The target is a sigma factor-like helix-turn-helix DNA-binding protein from an unclassified Exiguobacterium, possibly just one domain of it.

Target: MSRLSTLITLDTQKAVKRLLNEIPKLRQMAGDGDIDATTLMLDINRVLVNAKLTERQRQVIDLRYVGGLTLADVGAALDVAPQVAHINEGRALNALVREFKRMTEDGDHSFVAHGKDVDA

Starting nanobody, numbered sequentially: QVQLVESGGGLVQAGGSLRLSCAASGRGFFIDATGWFRQAPGKEREIVGAISLNGRSTYYADSVRGRVTISRDYAQNTVYLQMNSLKPEDTAVYYCAASLRPRPLEELREGDYDYWGQGTQVTVSS

Predicted structure:
């Protein structure tokens, strides 16, 4: 079933990055009245708040995934080397992975991105 | 919740320059744009201009085009409004505002800005 292939376990940086890269599309869909996109955006916003990112880590996520900048351009905007921006992205993604795992384990979310057997 | 605080207002002579600052703090939803508005006595509040989150897009109202520049300092979480060649008709309370709406800057209207500062007075004397 093709719908089951969209179920995502958000327990790796790669999976979280895939979700974050969808933010521009999800925001547009939510603005057009898509309830599932609205619900997912609310969960993403909750994670970003609860993950307790440092100010620099949040700036990197915002510029990268909302502002659409490459890591090199993020580095330029923040006056740091691209490698420093990359390190901060990695730390931010780790914090996001931890918070997504917590939400999944606690049932504290409204979307169907979990690792328990739904492909029947 | 996002908080916005304007500073840098004051008295200036016609032909002078002034730089206003809008410092942002707090946590909230995605902020997509920061705008500057002004309201002169007895007039409707009007947009002065706006800047996108990534700083690559700016918008300026026709009434100020060529005389103002909006810029960001990410390290200070601050947006600036540089005003040059000030005229007495630029006398107003200036507000910064933040929008969560993912729209082109020129399409954002006053009602699309979700967070507002308390304003700073600019007075331009003849």
């Amino acid at each position: 079933m093709s719908r089951l292939s969209t179920l995502i376990t958000l327990d790796t940086q790669k999976a979280v990055k895939r979700l974050l890269n969808e933010i521009p599309k999800l925001r547009q869909m939510a603005g057009d009245g898509d309830i599932d996109a609205t619900t997912l955006m609310l969960d993403i916003n909750r994670v970003l708040v609860n993950a307790k990112l440092t100010e620099r880590q949040r700036q990197v996520i915002d510029l990268r995934y909302v502002g659409g900048l490459t890591l090199a351009d993020v580095g330029a905007a923040l006056d740091v080397a691209p490698q420093v921006a990359h390190i901060n992205e990695g730390r931010a993604l780790n914090a996001l992975v931890r918070e997504f795992k917590r939400m999944t384990e606690d049932g504290d979310h409204s979307f169907v991105a979990h690792g328990k057997d739904v492909d029947a | 919740q996002v908080q916005l605080v304007e500073s840098g207002g004051g008295l200036v002579q016609a032909g002078g320059s002034l730089r206003l600052s809008c410092a942002a703090s707090g946590r909230g939803f995605f902020i997509d744009a920061t705008g500057w508005f002004r309201q002169a006595p007895g007039k409707e509040r009007e947009i002065v201009g706006a800047i996108s989150l990534n700083g690559r897009s700016t918008y300026y109202a026709d009434s100020v085009r060529g005389r103002v520049t909006i810029s960001r300092d990410y390290a200070q979480n601050t947006v600036y409004l540089q005003m040059n060649s000030l005229k007495p008709e630029d006398t107003a309370v200036y507000y910064c505002a933040a929008s969560l709406r993912p729209r082109p800057l020129e399409e954002l209207r006053e009602g699309d800005y979700d967070y507002w500062g308390q304003g700073t007075q600019v007075t331009v004397s003849s």

All structures and binding outcomes here are computed, and none has been checked by experiment.

The first mutant has R to K at position 27, L to R at 53 and R to M at 101. In the starting template, binder R27 (CDR1) sits near the like-charged target R58, L53 (CDR2) packs against target D62 and V66, and R101 (CDR3) grazes target R27. All told, this variant is predicted to bind far more weakly. No reliable pose emerges. Putting a charge beside V66 may be costly, but the substitutions can't be separated.

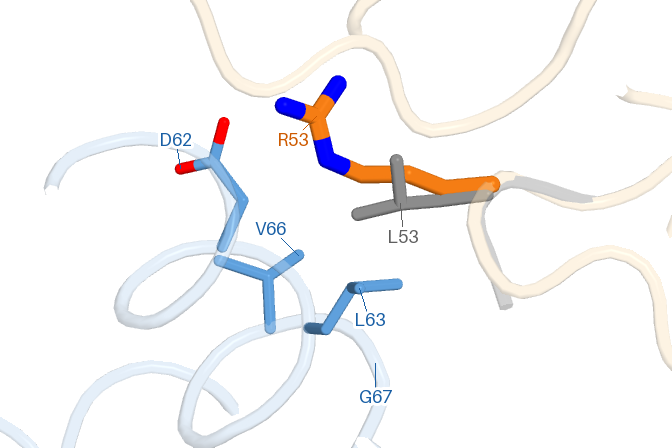
L to R at position 53, overlaid on the earlier pose near target D62 and V66, with the old side chain gray, the new one orange and target residues blue. Dashes in these pictures mark polar contacts in a single prediction; only those that persist from model to model count as bonds in the text.

Next come G to I at position 26 (CDR1) and E to P at 110 (CDR3), where neither original residue makes steady contact. Given these, the binder is expected to bind far better, and this becomes the template. I26 only brushes target R58 and P110 makes no lasting contact, so contacts hardly explain the gain. Both might restrict loop flexibility.

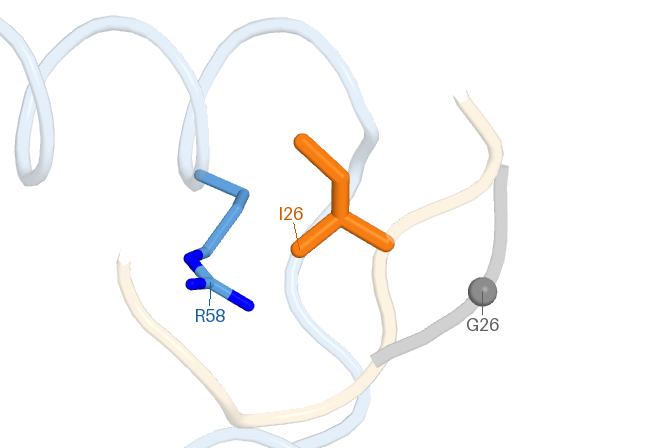
G to I at position 26 near target R58, with the old binder overlaid on the new pose.

Now take R to F at position 27 with N to G at 54. Binder R27 lightly touches target V49 and R58, while N54 (CDR2) hydrogen-bonds to the G67 backbone and packs against G67 and L69. The predicted outcome is a steep decline, with no dependable pose. Glycine cannot make that side-chain hydrogen bond, though F27 may share the blame.

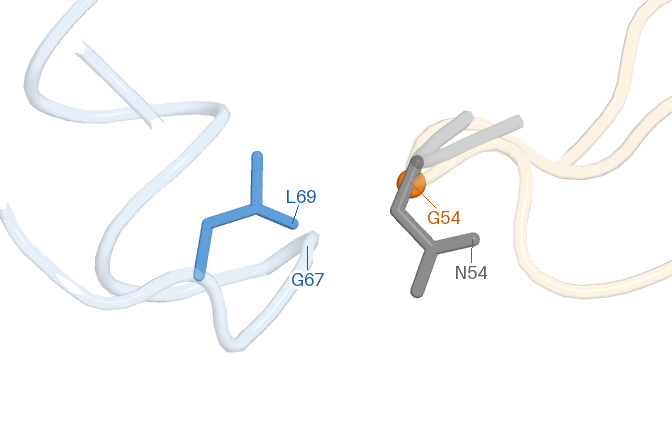
N to G at position 54, with target G67 and L69.

The next mutant combines G to R at position 28, D to E at 32 and P to V at 102. Binder G28 (CDR1) skims target N45, L48, V49 and R58. D32 (CDR1) forms a salt bridge with target R27, and P102 (CDR3) rests on target R27 and Q28. With these installed, the binder is expected to prove far inferior. The model can't place it convincingly, leaving the cause open.

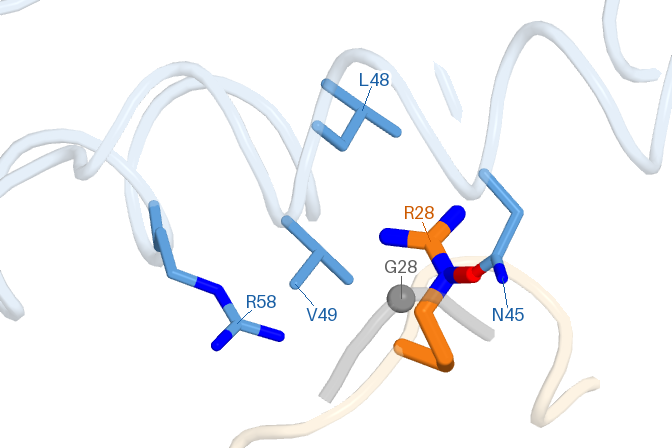
G to R at position 28, with target N45, L48, V49 and R58.

L to V at position 53 is paired with N to G at 54, changing the residues that touch target V66 and the G67/L69 patch, respectively. Overall, the variant is predicted to bind more weakly. V53 still packs on V66, and binder F30 picks up target I61, but G54 loses the hydrogen bond and scarcely reaches G67 or L69. That loss is a plausible cause.

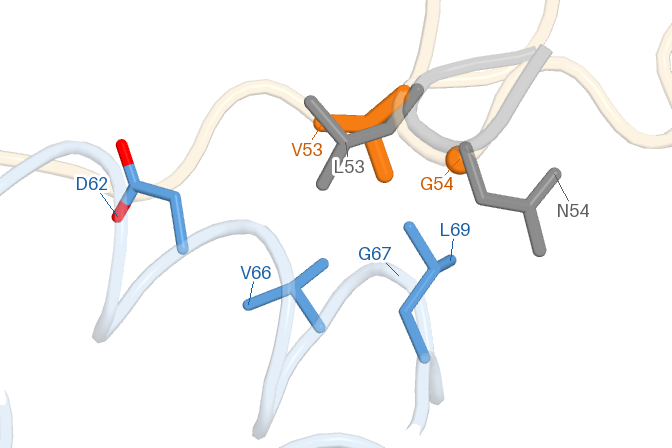
L to V at position 53 and N to G at 54, with target D62, V66, G67 and L69.

Another mutant has G to N at position 28, which lies lightly against target N45, L48, V49 and R58, and P to V at 102, which packs on target R27 and Q28. It is expected to bind far worse. There is no trustworthy pose to inspect, though losing proline's rigidity could contribute.

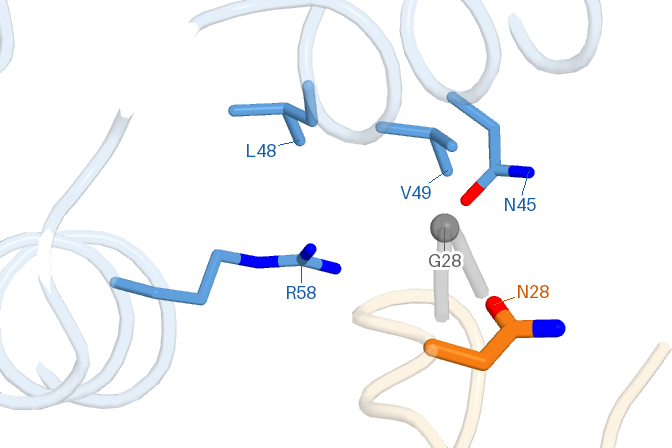
G to N at position 28, with target N45, L48, V49 and R58.

Then there is D to E at position 32, T to M at 34 and P to V at 102. Binder D32 and P102 both engage target R27, P102 also touches Q28, and T34 (CDR1) has no steady partner. The modelled result is a decline in binding. E32 keeps the salt bridge and adds packing on target R27, M34 makes no steady contact, and V102 retains only Q28. Proline may fit against the arginine better, but it hasn't been changed alone.

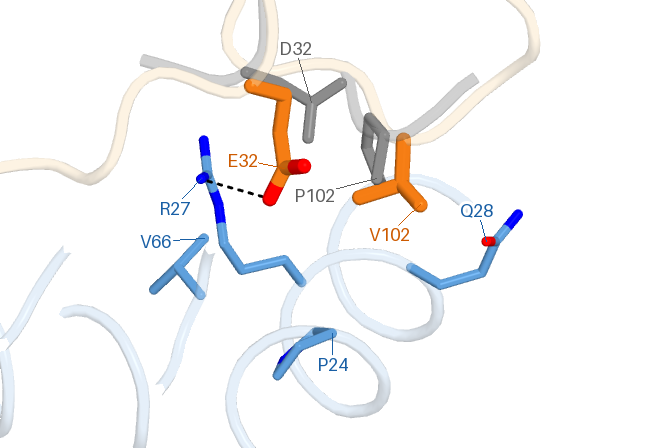
P to V at position 102 and D to E at 32, with target R27, Q28 and V66.

L to S at position 100 alters a CDR3 residue whose backbone hydrogen-bonds to target R27. With serine installed, the binder is predicted to be superior, and it becomes the template. The backbone bond survives, so leucine's bulk seems unnecessary. Elsewhere, binder F30 trades a backbone hydrogen bond to target R27 for packing against it, Y74 gains target L78, and F29 loses target N45. The smaller residue may let the interface settle differently.

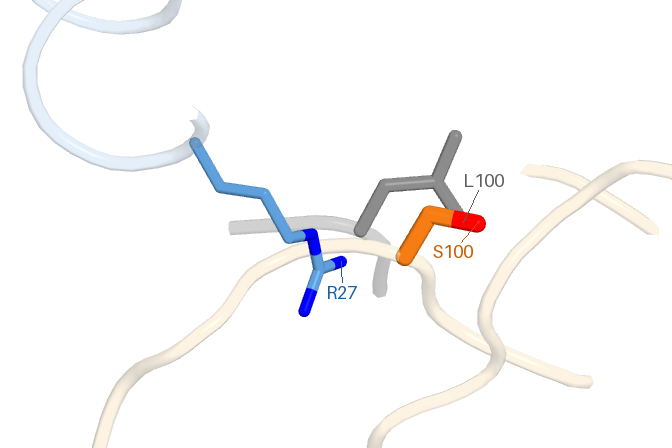
L to S at position 100, with target R27.

D to E at position 32 now comes alone, lengthening the salt-bridge partner of target R27. On balance, this variant is computed to bind more weakly. E32 keeps the bridge and packs on target R27 and V66. Binder F29 regains N45 and F30 its bond to target R27, while Y74 loses L78. These contacts don't readily explain the drop, and adding contacts evidently guarantees nothing.

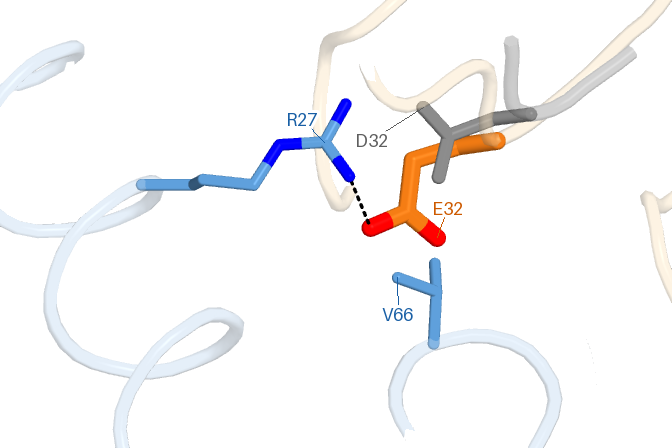
D to E at position 32, with target R27 and V66.

The following mutant brings together G to R at position 28, D to E at 32 and T to M at 34. Binder G28 has only glancing contacts around target L48 and R58, D32 pairs with target R27, and T34 has no regular partner. Given all three, the binder is predicted to bind better, and this is the new template. The backbones of R28 and I26 now hydrogen-bond to target R58, replacing a bond from F29, which gains packing on target L48 and L53. E32 keeps the bridge and touches V66, M34 stays without steady contact, and Y74 loses L78.

A reseated CDR1 could explain the gain. Each of these substitutions has also appeared in a mutant with weaker predicted binding, so context seems to matter.

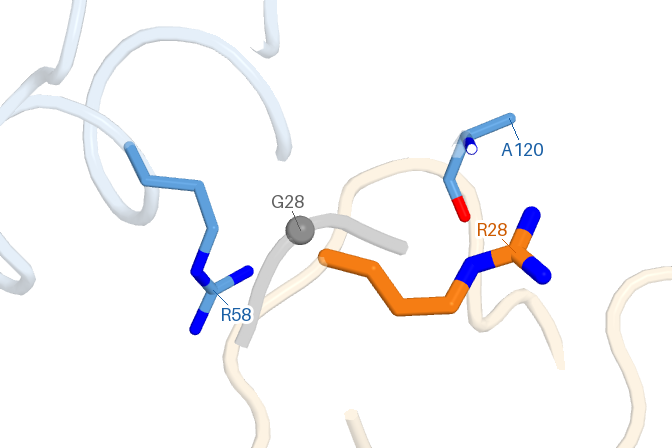
G to R at position 28 near target R58, with the old binder overlaid on the new pose.

F to G at position 30 changes a CDR1 residue that packs against target I23, R27, M41, N45, L48 and V66 and hydrogen-bonds through its backbone to D62. The computed outcome is a sharp decline, without a credible pose. The ring probably anchors the binder in this largely hydrophobic patch between helices, which glycine cannot fill.

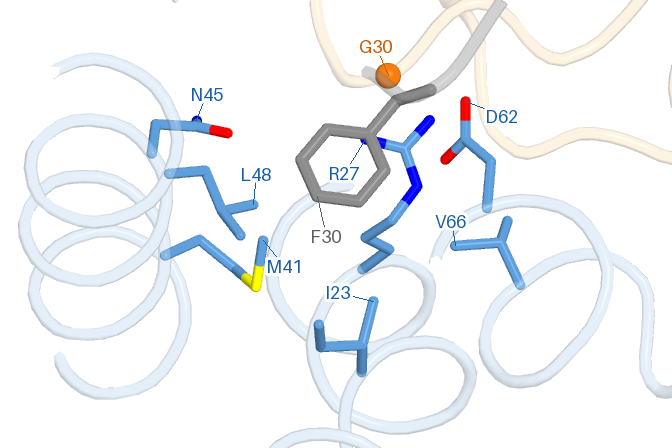
G replacing F at position 30, overlaid on the earlier pose among target I23, M41, L48 and V66.

F to T at position 30 comes with S to R at 100, changing that same ring and a residue backbone-bonded to target R27. With both installed, the binder is expected to be much inferior, and no clear pose forms. Threonine is probably too small for the patch, and R100 may repel target R27.

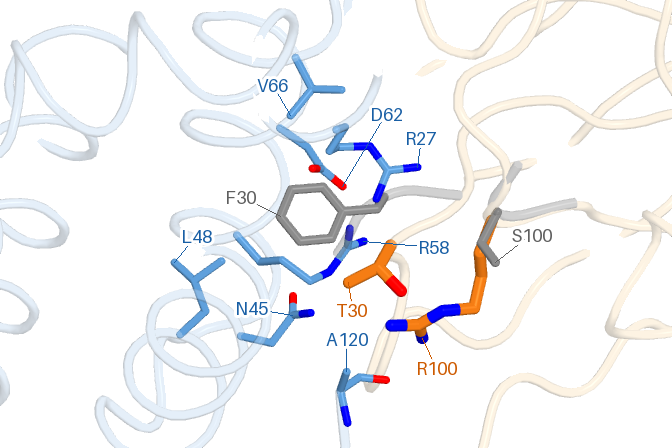
F to T at position 30 and S to R at 100, overlaid on the earlier pose near target R27, L48 and V66.

Next are F to Q at position 30, L to Y at 53 and N to F at 54. F30 occupies the hydrophobic patch, binder L53 contacts target D62, L63, V66 and G67, and N54 bonds to G67. Taken together, the variant is predicted to bind far more weakly, with no settled pose. Polar glutamine likely suits the patch poorly, although either new ring could also interfere.

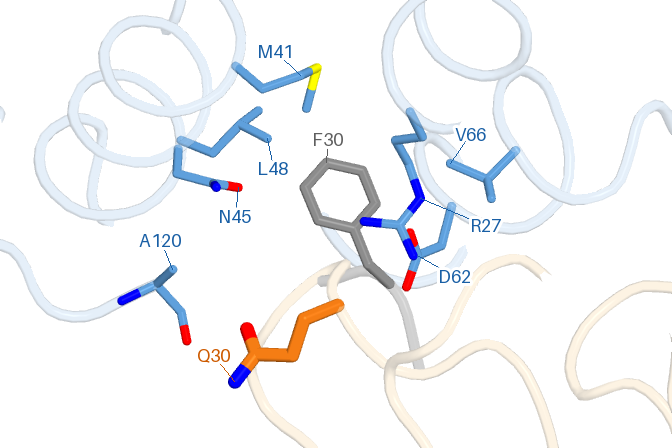
F to Q at position 30, overlaid on the earlier pose near target M41, L48 and V66.

N to W at position 54 by itself replaces the residue lying against target G67 and L69. Given tryptophan, the binder is expected to bind much worse, and its placement becomes uncertain. As with glycine and phenylalanine, asparagine's amide is gone, suggesting that this exposed target backbone needs a compact hydrogen-bonding partner.

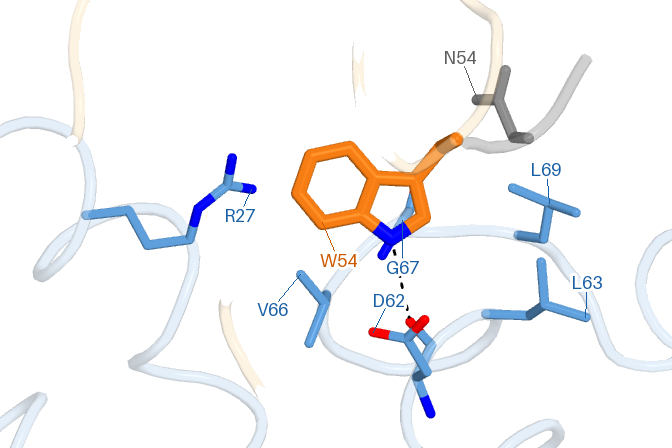
N to W at position 54, with target V66, G67 and L69.

L to Y at position 53 alone changes the residue touching target D62, L63, V66 and G67. The predicted result is a large decline. Y53 keeps D62 and L63 but loses V66 and G67, and binder E32 also loses V66. The rigid ring apparently fits this helix surface less well than leucine.

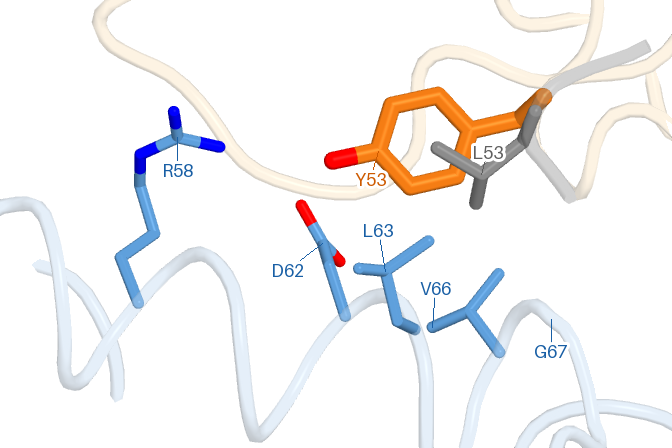
L to Y at position 53, with target D62, L63, V66 and G67.

The best design overall carries I26, R28, E32, M34, S100 and P110. It has a confidently modelled interface and is predicted to bind far better than the starting nanobody.

Final design: QVQLVESGGGLVQAGGSLRLSCAASIRRFFIEAMGWFRQAPGKEREIVGAISLNGRSTYYADSVRGRVTISRDYAQNTVYLQMNSLKPEDTAVYYCAASSRPRPLEELRPGDYDYWGQGTQVTVSS

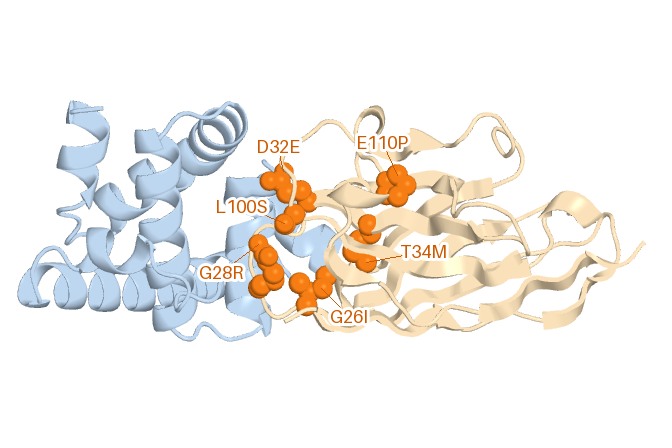
The final complex, with the target pale blue, the binder pale orange and side chains that differ from the start as orange spheres.

For this target, the predictions favor a large hydrophobic ring at binder position 30, leucine at 53 against V66, and asparagine at 54 bonding to the G67 backbone. CDR1 does best with F29 packed near target L48 and I61 and the backbones of 26 and 28 bonded to R58. Around target R27, the favored set is an acid at 32, a small serine at 100 and probably proline at 102.

Binder R56 pairs with target D73, and framework residues Y74 and N77 hydrogen-bond to target Q59, with N77 also reaching E55. These were never varied, so their importance is untested. The predictions argue against small or polar residues at 30, bulky aromatics at 53 or 54, and assuming that a substitution behaves the same in every combination.